# Substitutions in an antibody Fv against an Actinomycetota HEAT repeat domain-containing protein

Target, a HEAT repeat domain-containing protein: MTLAEAAARADELAKGGNERELADLRREWADEMDFAARSADYRERAAAYRAIGQFRFRQKTDLLRRGLEDESPACRGSALLSLELLSRDAPREINAVRPLLHSLANADDNPAVRRLAVIALRNGSPQRDTVVLLQGIAEEESLERDLRETAAKVAAGLEKKARAR

Starting Fv, with heavy (HC) and light (LC) chains each numbered sequentially: VH: QVQLQQSGPELVRPGASVKISCKASGYNVMFATINWVKQRPGQGLEWIGWIDAFDDKTKYNEKFKGKATLTVDKSSSTAFMQLSSLTSEDSAVYFCATYAFRAMGYWGQGTTVTVSS VL: DIVMTQAAFSNPVTLGTSASISCRSSKSLLQSNRYTYLYWYLQRPGQSPQLLIYRASNRLSGVPDRFSGSGSGTDFALRISRVEAEDVGVYYCGQDLDGSMTFGTGTKLELK

All structures and binding outcomes were computational predictions, and none was measured.

## 1. HC R102I

HC R102, in CDR-H3, formed a salt bridge with target E32 and lay against target F35. When R102I was introduced into the starting design, predicted binding was greatly weakened. No reliable bound arrangement emerged. Isoleucine lacks arginine's charge and reach, suggesting that the pairing with target E32 anchored the complex.

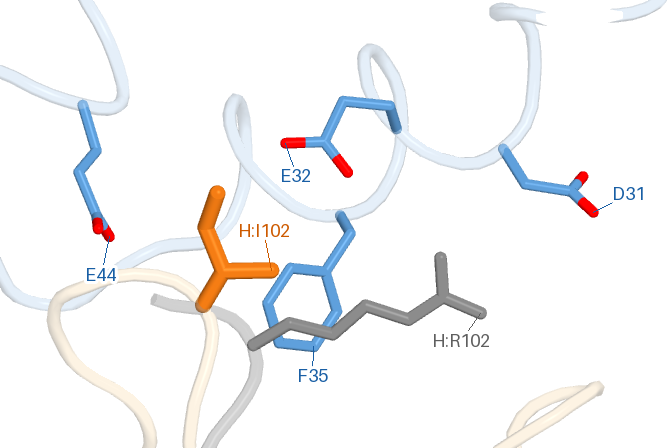
HC R102I near target E32 and F35, with the old side chain gray, the new one orange and target residues blue. Only one of the repeated predictions is pictured each time, with dashes for its possible hydrogen bonds; the discussion ignores those that don't recur across predictions.

## 2. HC D52T with LC S32N/N33T

HC D52 (CDR-H2) formed salt bridges with target R38 and R66. In CDR-L1, LC S32 grazed target E28, and LC N33 contacted target E28 and W29. In this variant, predicted recognition was poorer. HC T52 merely rested against target R38, and both new LC residues only skimmed target E28. Removing an acid from between two arginines was a plausible cause, though not isolated.

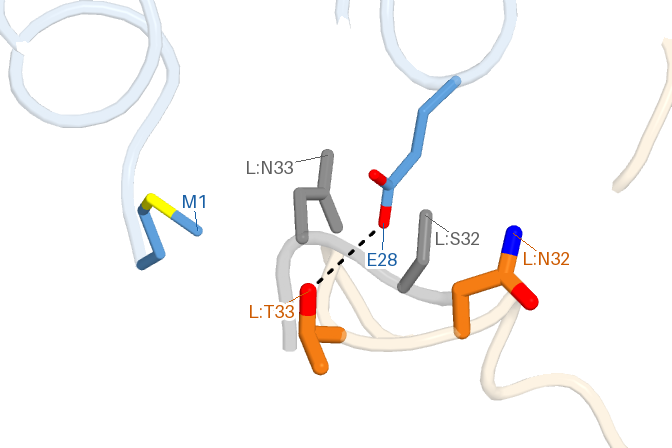
LC S32N/N33T near target M1 and E28, with the old binder overlaid on the new pose.

## 3. HC F101Y

HC F101 (CDR-H3) lay against target E44 and hydrogen-bonded to it through its backbone. Under F101Y, the modelled interface became stronger, and this variant became the current lead. Tyrosine kept the backbone bond but added no contact. Its hydroxyl may have suited the acidic surroundings, although the contacts did not explain the gain.

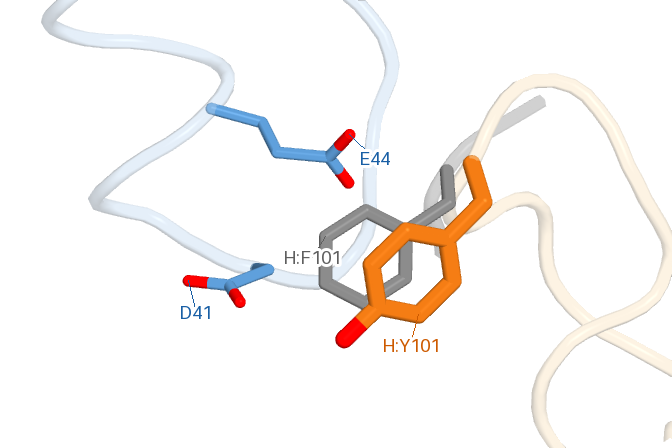
HC F101Y near target D41 and E44.

## 4. HC A32M

HC A32 (CDR-H1) sat against target S39 and A40. Relative to the current lead, A32M reduced predicted binding. Methionine only brushed target R38 and R66. HC T33 lost its backbone bond to target R38, and HC V2 and Y27 left target A40. With these neighbors, the longer side chain apparently displaced the loop, at a cost that new contacts elsewhere did not offset.

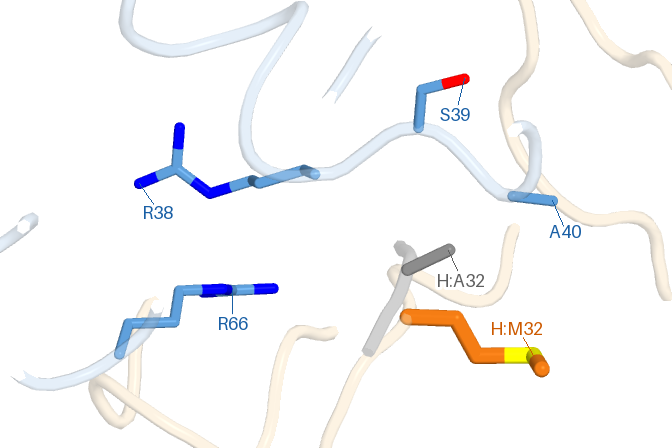
HC A32M near target R38, S39, A40 and R66.

## 5. HC N28T/A100S with LC Y35N

HC N28 (CDR-H1) made a backbone hydrogen bond to target E71, and HC A100 (CDR-H3) grazed target S39 and E44. LC Y35 (CDR-L1) bonded to the target M1 backbone and contacted target W29 and E32. This variant was computed to fall behind the current lead. HC T28 added a bond to target E71, HC S100 remained marginal, and LC N35 scarcely reached the target. Loss of the tyrosine ring probably outweighed the gains, which included a salt bridge between LC R55 and target E32.

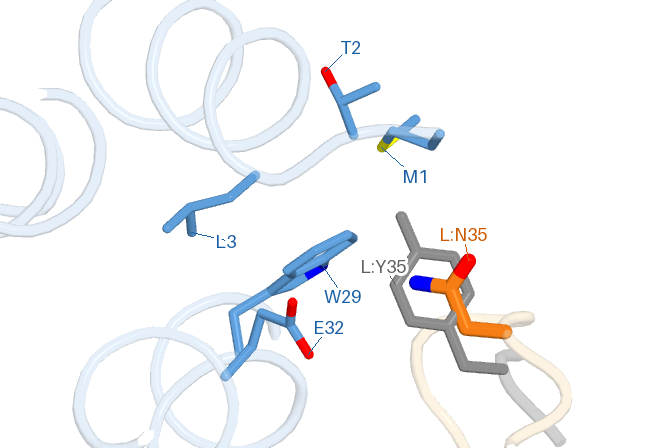
LC Y35N near target M1, W29 and E32.

## 6. HC A32M/T33A with LC D96N

HC A32 contacted target S39 and A40, HC T33 shared a backbone hydrogen bond with target R38, and LC D96 (CDR-L3) grazed target F35. The set outperformed the current lead in prediction and replaced it. HC M32 now rested on target A40, and HC A33 kept the backbone bond while joining HC W50 and D52 against target R38. LC N96 settled against target F35.

Since A32M alone had been unfavorable, its partners mattered. The smaller alanine may have made room for methionine, and a neutral amide may have suited the target's aromatic ring better than a carboxylate.

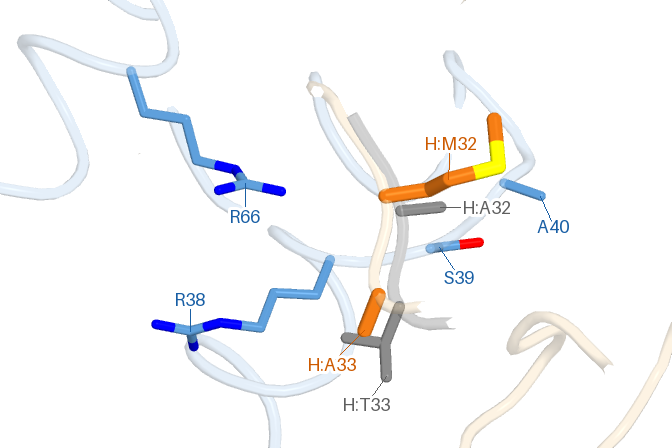
HC A32M/T33A near target R38, S39 and A40.

## 7. HC A53L

HC A53 (CDR-H2) had no persistent target contact. When A53L was introduced, predicted binding weakened. Leucine also stayed off the target, so contacts offered no explanation. Its bulk may have disturbed the neighboring HC D52 and F54.

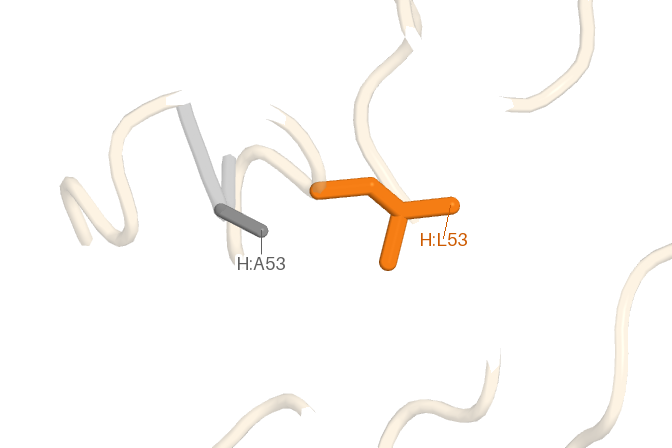
HC A53L, with no target residue close enough to be drawn.

## 8. HC N28G

In the current lead, HC N28 only grazed target E71. In the N28G variant, predicted recognition was intact but no better, and the lead was retained. Glycine made a backbone bond to target E71, and HC Y27 moved against target Y42, E71 and S72. The asparagine side chain thus appeared dispensable.

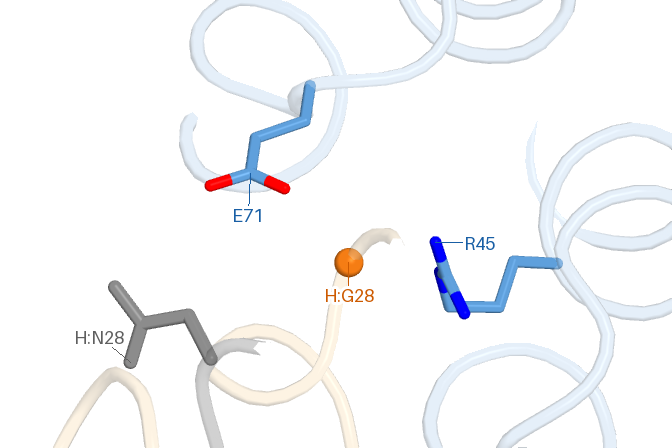
HC N28G near target R45 and E71, with the old binder overlaid on the new pose.

## 9. HC N28G/A100I/M104L

HC N28 lightly touched target E71, HC A100 skimmed target S39 and E44, and HC M104 (CDR-H3) had no stable target contact. Under these substitutions, the modelled interface became stronger, and all three were carried forward. HC G28 again bonded to target E71, HC I100 fitted against target A40 and D41, and HC L104 stayed off the target. As N28G alone had been neutral, fuller packing by isoleucine was a likely contributor, though an indirect effect of leucine remained possible.

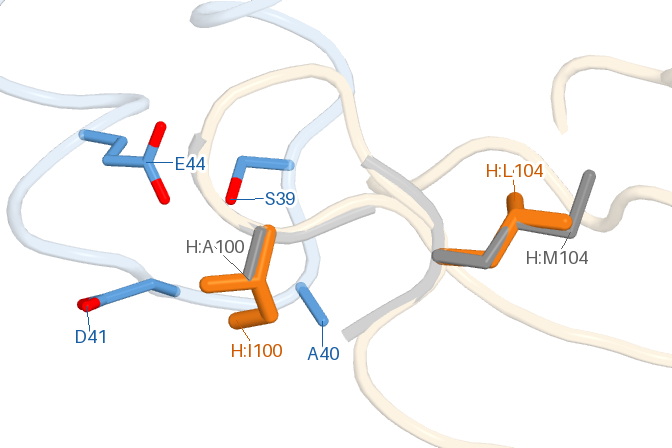
HC A100I/M104L with target S39, A40, D41 and E44.

## 10. HC Y27L/F54V/R102Y

HC Y27 (CDR-H1) contacted target Y42, E71 and S72 and bonded to the E71 backbone. HC F54 (CDR-H2) covered target R66 and E69, while HC R102 engaged target E32 and F35. This variant sharply reduced predicted binding relative to the current lead. HC L27 made only glancing contacts, and HC V54 retained just target R66. HC Y102 still met target F35 but could not form the salt bridge. Together with R102I, this pointed to the lost positive charge as the likeliest cause.

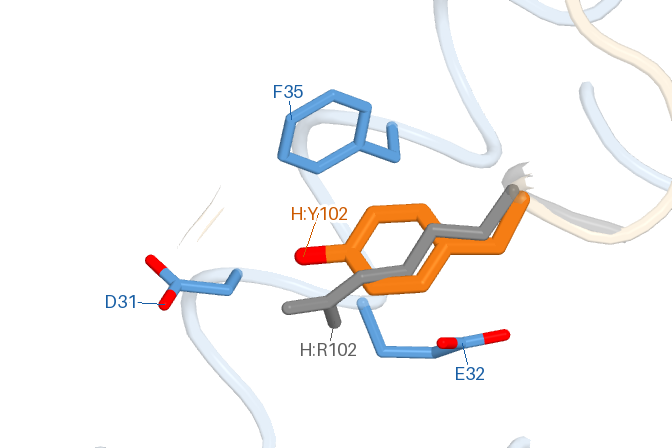
HC R102Y near target D31, E32 and F35.

## 11. HC Y27N/A33W/F54L

HC Y27 lay along target Y42, E71 and S72, HC A33 contacted and backbone-bonded to target R38, and HC F54 met target R66 and E69. The variant was computed to be level with the current lead, which was kept. HC N27 scarcely touched target E71, and HC L54 retained only target R66. HC W33 lost the backbone bond but spanned target F35 and R38. Either its broad ring compensated, or the lost contacts had contributed little.

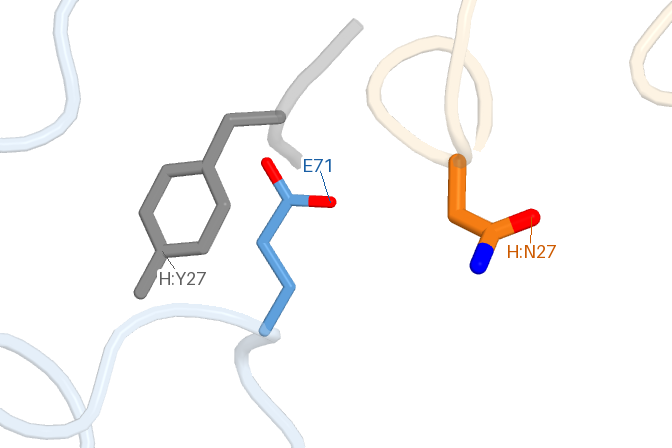
HC Y27N near target E71, with the old binder overlaid on the new pose.

## 12. HC Y106I

HC Y106 (CDR-H3) rested on target A40. Y106I matched the current lead in prediction and was not adopted. Isoleucine only brushed target A40, suggesting that the ring added little at this small side chain, which other HC residues also covered.

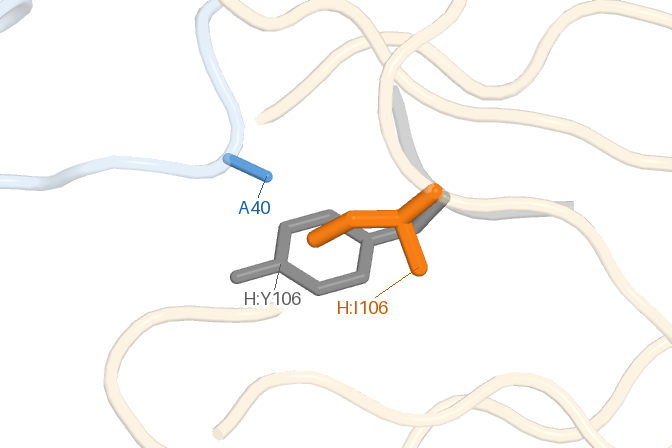
HC Y106I near target A40.

## 13. HC Y27F/F31Y/F54N

HC F31 (CDR-H1) contacted target R45 and E69 through E71, and made a backbone bond to target R66. HC Y27 adjoined target Y42, E71 and S72, and HC F54 adjoined target R66 and E69. When these substitutions were introduced, predicted binding was essentially unchanged, and the lead stood. HC F27 kept only target E71, and HC N54 only target R66. HC Y31 stayed against target D70 and E71 and made a backbone bond to target R45. HC D55 gained a salt bridge with target R38, perhaps offsetting the reduced packing.

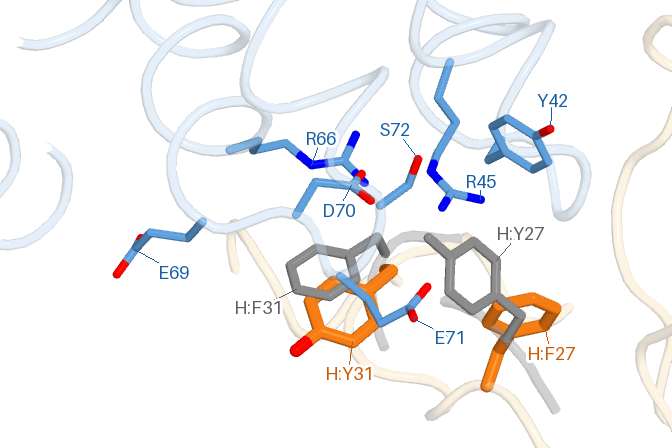
HC Y27F/F31Y near target Y42, R45 and E69 through S72.

## 14. HC F31Y/F54W with LC N96F

HC F31 engaged target R45, R66 and E69 through E71, HC F54 met target R66 and E69, and LC N96 touched target F35. In this variant, predicted recognition was poorer. HC Y31 and W54 each added a hydrogen bond to target E69, and LC F96 remained against target F35. However, HC R102 lost its salt bridge with target E32. The larger residues may have shifted the Fv, trading that anchor for less valuable bonds.

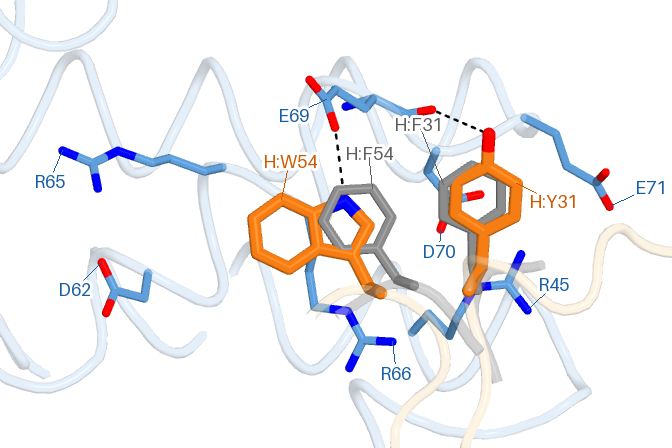
HC F31Y/F54W near target R45, R65, R66 and E69.

## 15. HC Y27S/I100T with LC S32P

HC Y27 contacted target Y42, E71 and S72, HC I100 contacted target A40 and D41, and LC S32 grazed target E28. Under these substitutions, the modelled interface became neither stronger nor weaker, and the lead was retained. HC S27 made only faint contacts, HC T100 hydrogen-bonded to target E44, and LC P32 leaned on target E28. Threonine, branched like isoleucine, may have replaced packing with a polar bond.

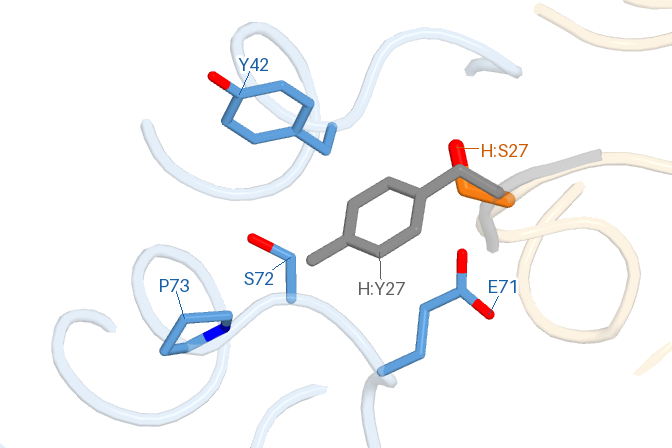
HC Y27S near target Y42, E71, S72 and P73.

## 16. HC D52E/I100Y with LC S32T

HC D52 paired with target R38 and R66, HC I100 lay against target A40 and D41, and LC S32 skimmed target E28. This variant reduced predicted binding relative to the current lead. HC E52 kept both salt bridges, and LC T32 pressed closer to target E28. HC Y100 contacted only target D41, while HC Y27 lost target S72 and HC F31 lost target R45. The bulky tyrosine or longer acid may have nudged CDR-H1 away.

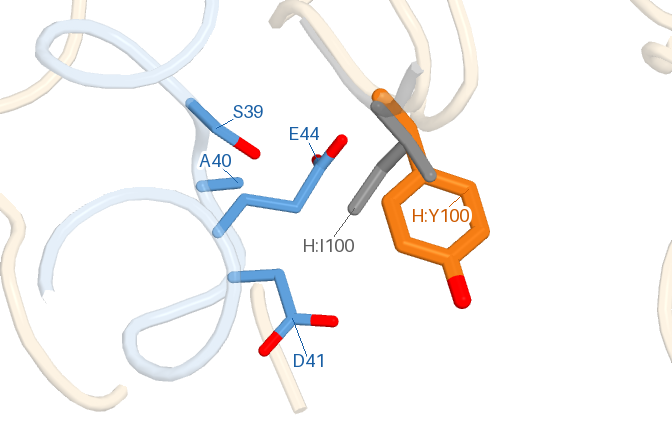
HC I100Y near target S39, A40, D41 and E44.

## Final design and target preferences

Variant 9 was the best design, with a confidently modelled interface and far better predicted binding than the start. It carried HC N28G/A32M/T33A/A100I/F101Y/M104L and LC D96N.

Final sequence: VH: QVQLQQSGPELVRPGASVKISCKASGYGVMFMAINWVKQRPGQGLEWIGWIDAFDDKTKYNEKFKGKATLTVDKSSSTAFMQLSSLTSEDSAVYFCATYIYRALGYWGQGTTVTVSS VL: DIVMTQAAFSNPVTLGTSASISCRSSKSLLQSNRYTYLYWYLQRPGQSPQLLIYRASNRLSGVPDRFSGSGSGTDFALRISRVEAEDVGVYYCGQNLDGSMTFGTGTKLELK

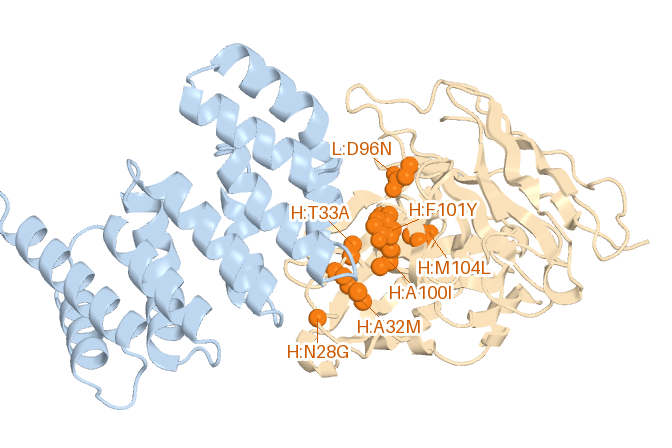
The final complex, with the target pale blue, the binder pale orange and side chains differing from the start as orange spheres.

The predictions most clearly favored arginine at HC 102, facing target E32 and F35, as every variant that removed it or broke its salt bridge fared worse. They also favored tyrosine at HC 101, beside target E44. Evidence from combined substitutions supported aspartate at HC 52 between target R38 and R66, tyrosine at LC 35 over target W29 and E32, and a compact branched residue at HC 100. HC M32 was favored only alongside HC A33 and LC N96, around target F35 through A40. An aromatic ring at HC 31 covered target D70 and E71, although no nonaromatic alternative was tried.

HC 27, 28, 54 and 106 accepted smaller side chains in at least some settings. The predictions argued against leucine at HC 53, against A32M alone, and against bulky combinations that added peripheral contacts while costing the salt bridge to target E32.